# Side-chain changes in a minibinder against the TrpR-like protein YerC/YecD

The target was the bacterial TrpR-like protein YerC/YecD, and the starting design was a helical minibinder of 63 residues. All structures were computed, and every statement about binding rests on an assessment of those predicted interfaces, not on measurement.

Target sequence: MNPSLERQLLRTFAQMIDDLESPKEIEIFFKDFFDQDELAKYVKRLAVAYWLKKGRDKENIQKNLQATPKEISKAQKSLKKEGVSLALKKIEAEEWASVWAKRIKKFSK

Starting design: SPFPFASEEEFVRFFKRRAGPGLGPEESRAFEALIRELYREIRALPDNAQQDAVLTRVLRRSQ

A model of the two together, with the target as the first chain:
């Protein structure tokens, strides 16, 4: 494929994702568009990267996420990449928000 | 969009109206302390867009 066309197709894909403004819409698209194995692979890769960033040991990650040493090595190398770092900051923000929401909900009936 | 609250007191009043009316005195004080802690953590973020985004996430999840 022509490299210029590949870059344009990537930008089109990213713009389409940006236009899907809810997690529910994005999940519907992902489940319908990706094969189950494809989706599972990418979801796991991001989770492994996040657990590595949080300081979990590799044996714990292998057991709980059912990740191979190859998958963990790939995720480890990706931690310094700007796009992965950005994604992990977003995940951390969501975890922070979930903790606060739970604390607040204890007072709501 | 910019962070919608001008003061900690305005922020606390907002949360009390949504969640606090059925609380006894001790629970109300604890709730206020919790919300003031939240306010300070949010306002410590570098800019208003980040502060609003984080607040929005908390509100969405606390429904």
């Amino acid at each position: 494929m022509n490299p210029s066309l590949e870059r344009q197709l990537l930008r089109t894909f990213a713009q389409m994702i940006d236009d899907l403004e809810s997690p529910k819409e994005i999940e519907i698209f992902f489940k319908d568009f990706f094969d189950q194995d494809e989706l599972a692979k990418y979801v796991k890769r991001l989770a492994v990267a996040y657990w590595l960033k949080k300081g979990r040991d590799k044996e714990n990650i292998q057991k709980n996420l059912q990740a191979t040493p190859k998958e963990i090595s790939k995720a480890q190398k990706s931690l310094k990449k700007e796009g992965v770092s950005l994604a992990l900051k977003k995940i951390e923000a969501e975890e922070w928000a979930s903790v606060w929401a739970k604390r607040i909900k204890k007072f709501s009936k | 969009s910019p962070f919608p609250f001008a003061s900690e007191e305005e922020f606390v009043r907002f949360f009390k109206r949504r969640a606090g009316p059925g609380l006894g005195p001790e629970e109300s004080r604890a709730f206020e302390a919790l919300i003031r802690e939240l306010y300070r953590e949010i306002r410590a973020l570098p800019d208003n867009a980040q502060q609003d985004a984080v607040l929005t996430r908390v509100l969405r999840r606390s429904q």

The binder lay with its second and third helices against a helical stretch near the target's C-terminus. Binder residues Leu23, Ala30, Phe31, Leu34, Ile35 and Leu38 covered a hydrophobic strip formed by the target's Trp96, Trp100, Ile104 and Phe107. Alongside them, binder Glu37 paired with target Arg103, and binder Glu41 hydrogen-bonded to target Trp96. On the third helix, Val54 and Val58 met the tryptophan end of the strip, while Arg57 and Arg61 formed salt bridges with target Glu94.

Each trial made one change to the best design so far, called the parent. The residues changed were always the binder's.

Trial 1. L38F sharply decreased predicted affinity. In the parent, Leu38 of the second helix nestled against the target's Trp96 and Trp100. With phenylalanine, no binding arrangement could be modelled reliably. The larger, rigid ring probably did not fit the space beside the two indoles.

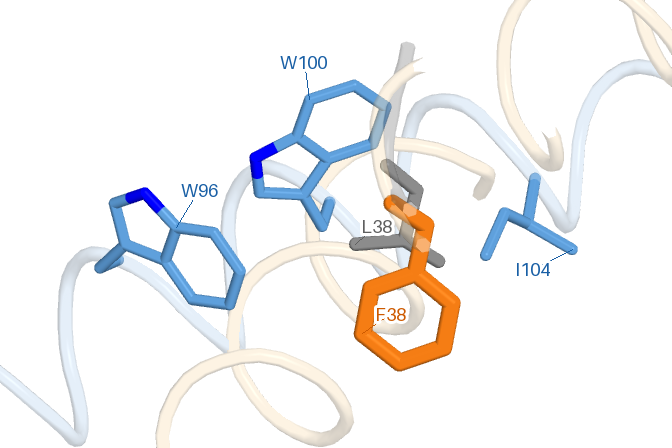
L38F overlaid on the parent's pose near Trp96, Trp100 and Ile104, with the old side chain gray, the new one orange and target residues blue. Here and below, any dashes link polar atoms that lie close in one sampled model; the description keeps to bonds found in a majority of the models.

Trial 2. With R61N, predicted affinity increased. Arg61, on the third helix, had made a salt bridge to target Glu94 and a hydrogen bond to target Ser98. Asparagine hydrogen-bonded to Glu94 instead and still rested against Ser98, while binder Phe31 gained contact with target Ile104. A short, neutral amide may have served this polar patch with less crowding of positive charge near binder Arg57. This variant became the parent.

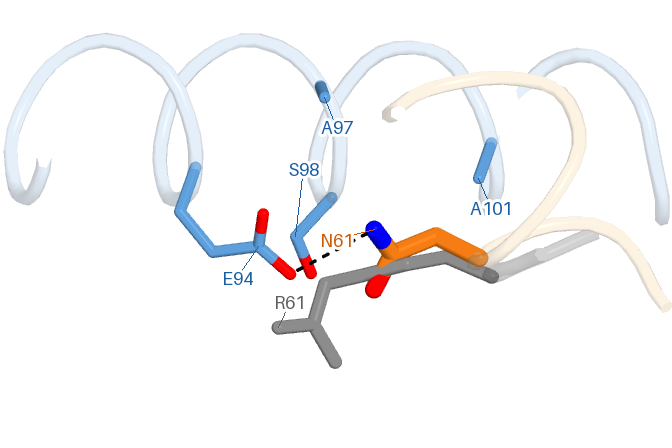
R61N with target Glu94, Ala97, Ser98 and Ala101.

Trial 3. E37P brought a large decrease in predicted affinity. Glu37, in the second helix, had lain across target Trp100 and paired with target Arg103, and the variant had no dependable pose. Proline removed the charge and may also have distorted the helix, so the two effects could not be separated here.

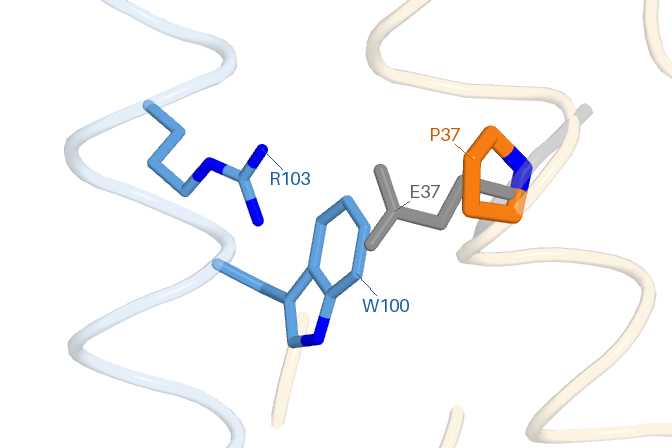
E37P superimposed on the parent's pose, with target Trp100 and Arg103.

Trial 4. V54A increased predicted affinity. Like valine, alanine at this third-helix position touched target Trp96. Elsewhere, binder Glu41 gained a hydrogen bond to target Trp100 and binder Asn61 settled against target Ala97, while binder Ser62 drew away from target Ala101. The benefit may have come from this small reseating, or from alanine's strong preference for helices. The new parent carried both R61N and V54A.

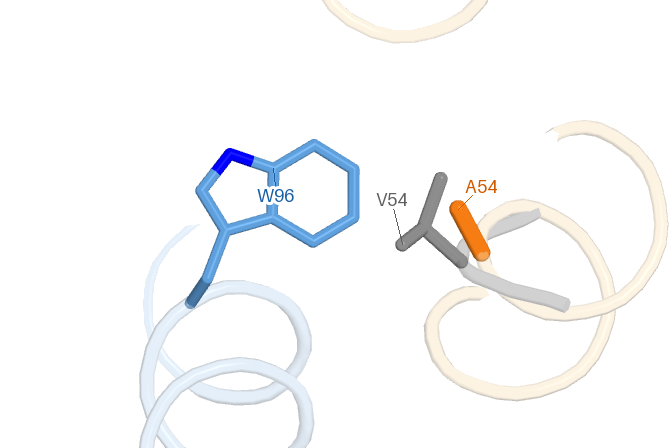
V54A beside target Trp96.

Trial 5. Predicted affinity decreased steeply with R57E. Arg57 of the third helix had leaned on target Ala93 and formed a salt bridge with target Glu94, despite the like charge of target Lys90 nearby. Glutamate held no lasting contact, and the binder shifted position. Repulsion from Glu94 probably outweighed any attraction to Lys90.

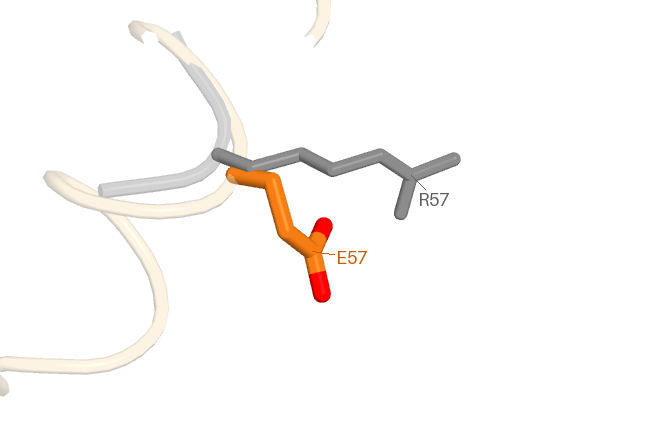
R57E with the old binder laid onto the new pose, and no target residue near enough to be drawn.

Trial 6. E37N greatly decreased predicted affinity. The parent's contacts from Glu37 to target Trp100 and Arg103 gave way to an uncertain complex. Asparagine is polar but shorter and uncharged, which suggested that polarity alone could not replace glutamate's reach and charge.

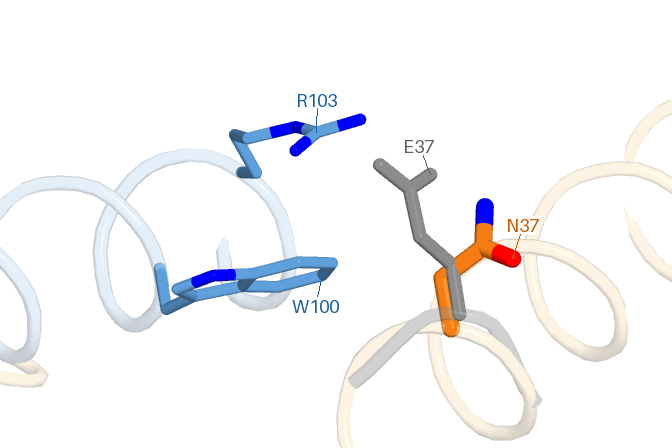
E37N placed on the parent's pose next to target Trp100 and Arg103.

Trial 7. S62G left predicted affinity essentially unchanged. Ser62, at the end of the third helix, only grazed target Ala101, and glycine did likewise. The hydroxyl apparently contributed little, and the parent was retained.

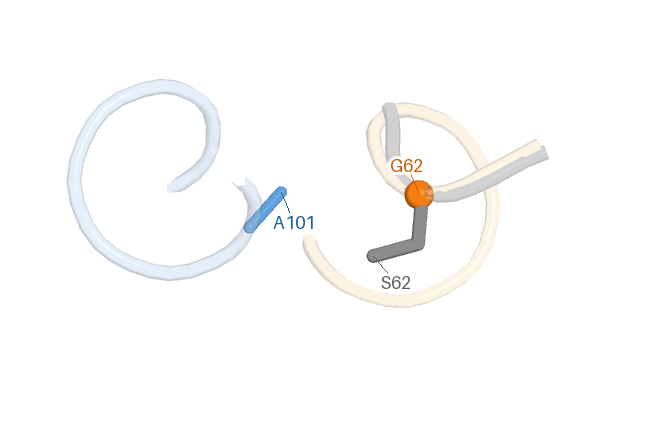
S62G near target Ala101.

Trial 8. After E41D, predicted affinity stayed about level. Glu41 of the second helix had hydrogen-bonded to target Trp96 and Trp100 and lain against the latter, whereas the shorter aspartate scarcely reached either. Those bonds seemed to be worth little overall, perhaps because water could satisfy the same groups. The change was not kept.

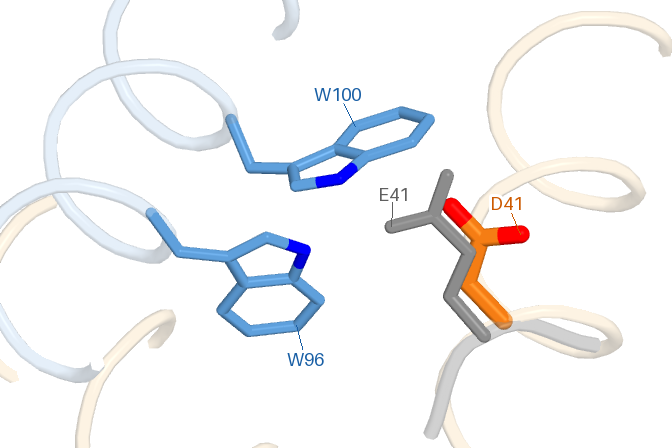
E41D with target Trp96 and Trp100.

Trial 9. A large decrease in predicted affinity followed E37L. Leucine favors helices and might have covered target Trp100 as Glu37 did, yet no trustworthy pose emerged. Proline, asparagine and leucine all lacked the negative charge, making loss of the salt bridge to target Arg103 the likeliest common cause.

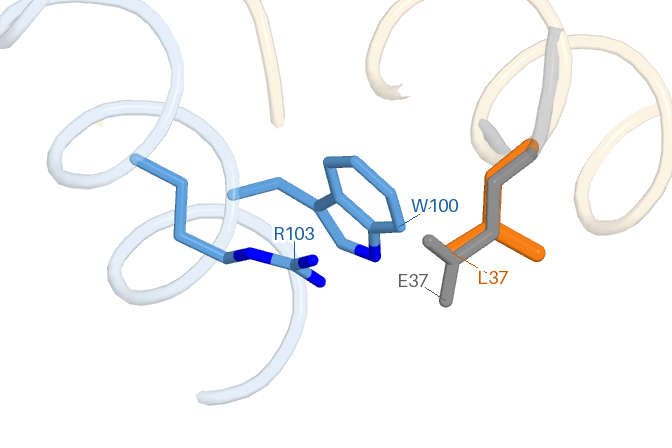
E37L overlaid on the parent's pose, showing target Trp100 and Arg103.

Trial 10. V58Y decreased predicted affinity severely. Val58, on the third helix, sat against target Trp96 and Ala97. With tyrosine the complex could not be placed with confidence, presumably because the phenol ring needed more room than lay between the helices.

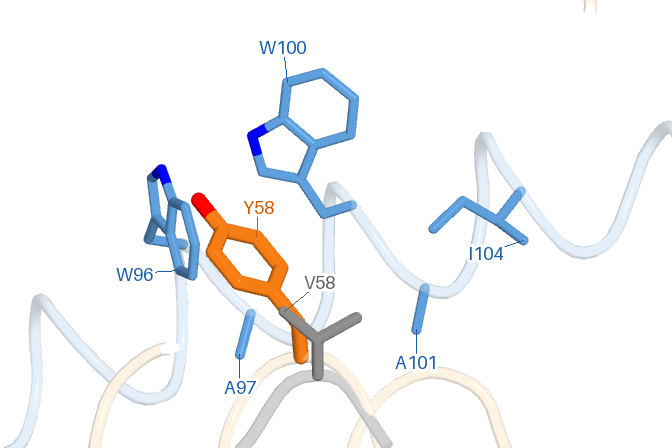
V58Y set on the parent's pose among target Trp96, Ala97, Trp100, Ala101 and Ile104.

Trial 11. E41M made no appreciable difference to predicted affinity. Methionine exchanged the hydrogen bonds of Glu41 for nonpolar contact with the same target residues, Trp96 and Trp100. Together with the aspartate result, this suggested a position tolerant of quite different chemistry. The parent kept its glutamate.

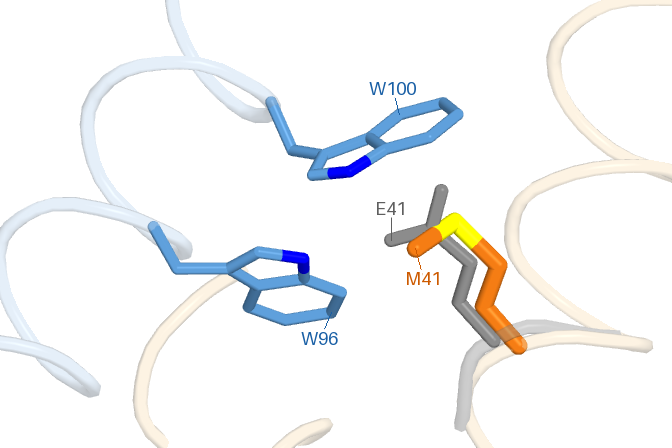
E41M against target Trp96 and Trp100.

Trial 12. Predicted affinity held steady with L34I. Leu34, central to the second helix, contacted target Trp100, Arg103, Ile104 and Phe107, and isoleucine kept all but Ile104. Binder Asn61 also lost touch with target Ala97 and gained a backbone hydrogen bond with target Lys105. This broad patch seemed to accept either isomer, and leucine remained.

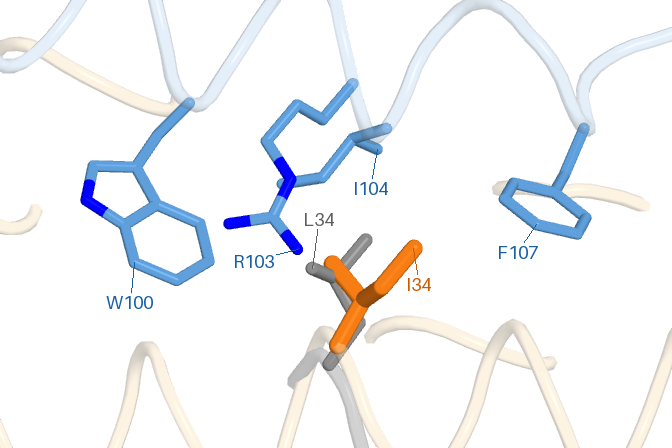
L34I with target Trp100, Arg103, Ile104 and Phe107.

Trial 13. L38I produced a steep decrease in predicted affinity. Isoleucine retained leucine's contact with target Trp100 but met target Ile104 in place of Trp96. Binder Phe31 lost its contact with Ile104 and binder Glu41 its hydrogen bond to Trp100, although binder Asn61 gained a backbone hydrogen bond with target Lys105. Since both a larger ring and an isomer fared badly, position 38 appeared to depend on leucine's particular shape.

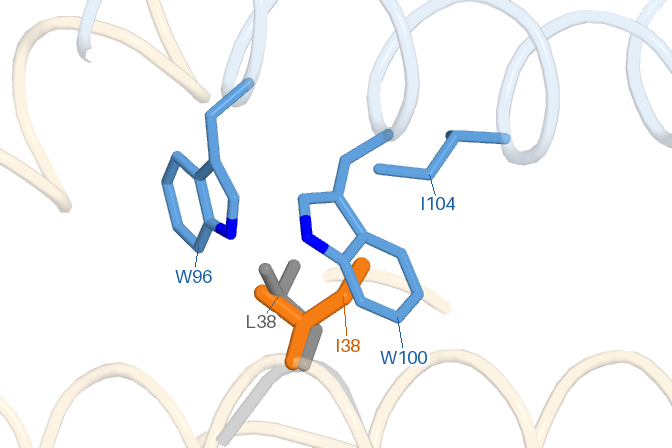
L38I among target Trp96, Trp100 and Ile104.

Trial 14. With R60L, predicted affinity decreased greatly. In the parent, Arg60 of the third helix formed a salt bridge with target Glu94, while leucine found no consistent partner. As at position 57, removing a positive charge from beside this carboxylate was the probable cause.

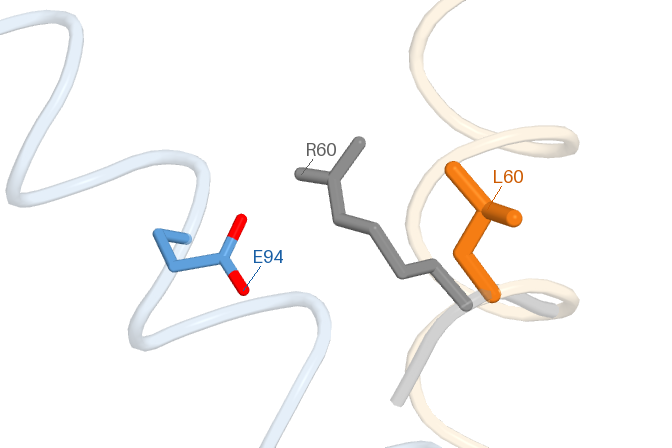
R60L near target Glu94.

Trial 15. A54I had little effect on predicted affinity. Isoleucine kept alanine's contact with target Trp96 and added target Ala93, and binder Ser62 returned to target Ala101. However, binder Glu41 lost its hold on both tryptophans. Gains and losses may have cancelled, and alanine stayed. Because isoleucine matched alanine, small size alone could not explain alanine's earlier advantage over valine.

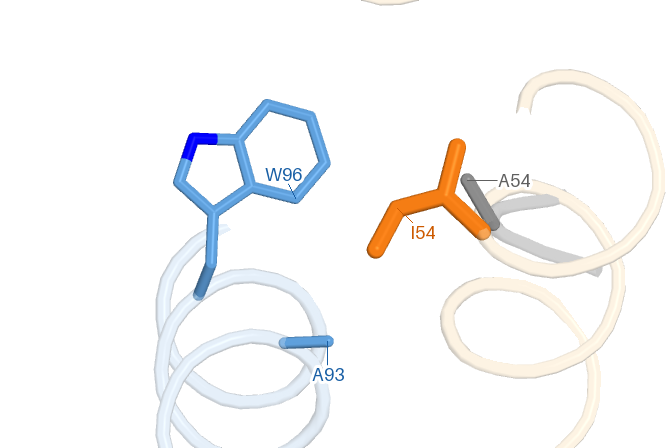
A54I with target Ala93 and Trp96.

Trial 16. A19F left predicted affinity much as it was. Ala19, in the first helix, merely brushed target Phe107, Ser108 and Lys109. Phenylalanine reached target Ile104, and binder Asn61 gained a backbone hydrogen bond with target Lys105. Further cover may have added little to a residue already enclosed by the binder, and the change was not adopted.

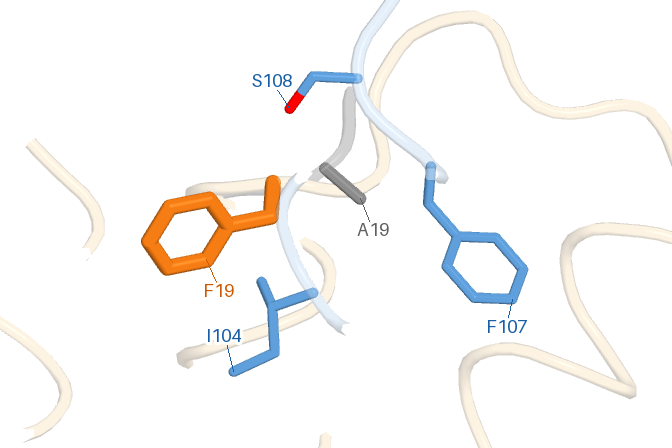
A19F with target Ile104, Phe107 and Ser108.

Trial 17. Predicted affinity was practically the same after Q51R. Neither glutamine nor arginine at this third-helix position engaged the target persistently, so the added charge apparently had no partner. The parent stood.

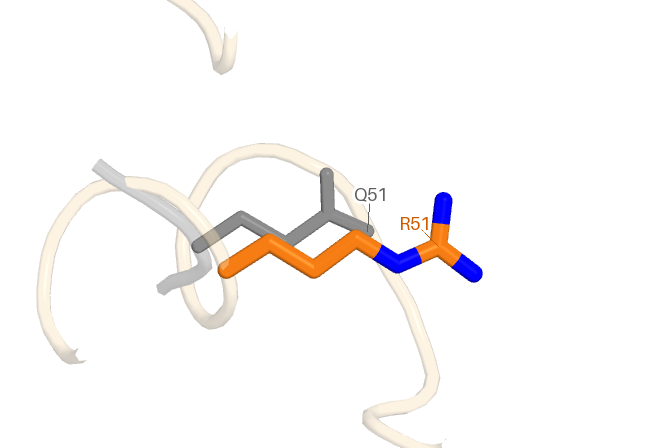
Q51R, with no target residue close enough to be shown.

Trial 18. E27Y caused a large decrease in predicted affinity. Glu27, early in the second helix, had formed a salt bridge with the target's terminal Lys109, and the tyrosine variant yielded no reliable arrangement. The charge pair may have secured this end of the interface, although tyrosine's bulk could also have interfered.

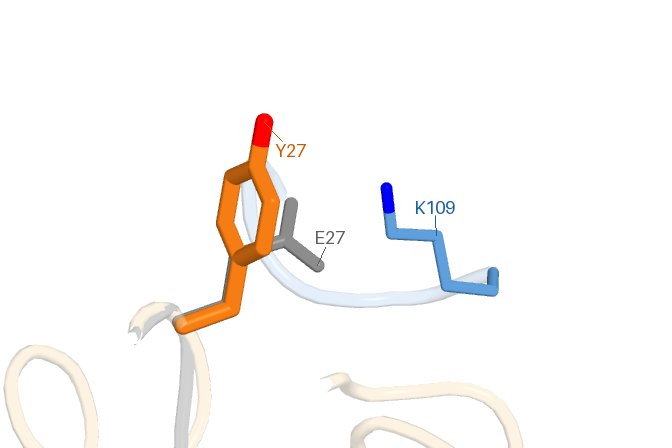
E27Y superimposed on the parent's pose beside target Lys109.

Trial 19. V58I neither increased nor decreased predicted affinity to any real extent. Isoleucine preserved valine's contacts with target Trp96 and Ala97 and extended to target Trp100. The site seemed to have room for one more carbon, though not for tyrosine's ring. Valine was retained.

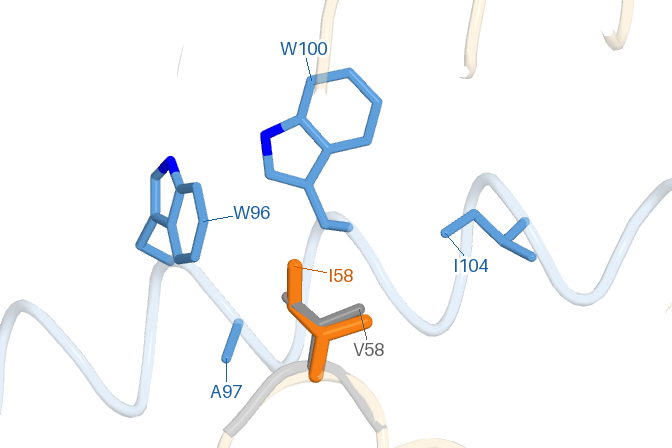
V58I among target Trp96, Ala97, Trp100 and Ile104.

The best design overall was the one from trial 4, carrying R61N and V54A. Its predicted affinity was far above that of the starting design, and its interface was modelled with confidence.

Final design: SPFPFASEEEFVRFFKRRAGPGLGPEESRAFEALIRELYREIRALPDNAQQDAALTRVLRNSQ

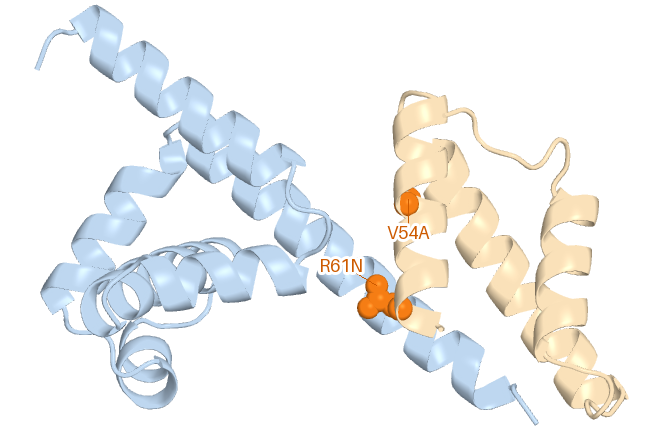
The final complex, with the target pale blue, the binder pale orange and the side chains that differ from the start as orange spheres.

The predictions favored a close-fitting nonpolar surface over the target's Trp96, Trp100, Ile104 and Phe107. On the binder, this meant leucine at 38, leucine or isoleucine at 34, and valine or isoleucine at 58. Phe15, Leu23, Ala30, Phe31, Ile35 and Ile42 completed the surface but were never varied. At 54, alanine was preferred to valine, and isoleucine did about as well as alanine.

Around that core, the predictions favored complementary charges: binder Glu37 for target Arg103, binder Glu27 for target Lys109, and binder Arg57 and Arg60 for target Glu94, with a neutral asparagine preferred to another arginine at 61. Positions 19, 41, 51 and 62 tolerated the changes tried without benefit. The changes to avoid, by these predictions, were aromatic rings at 38 or 58, isoleucine at 38, and loss or reversal of the charges at 27, 37, 57 and 60.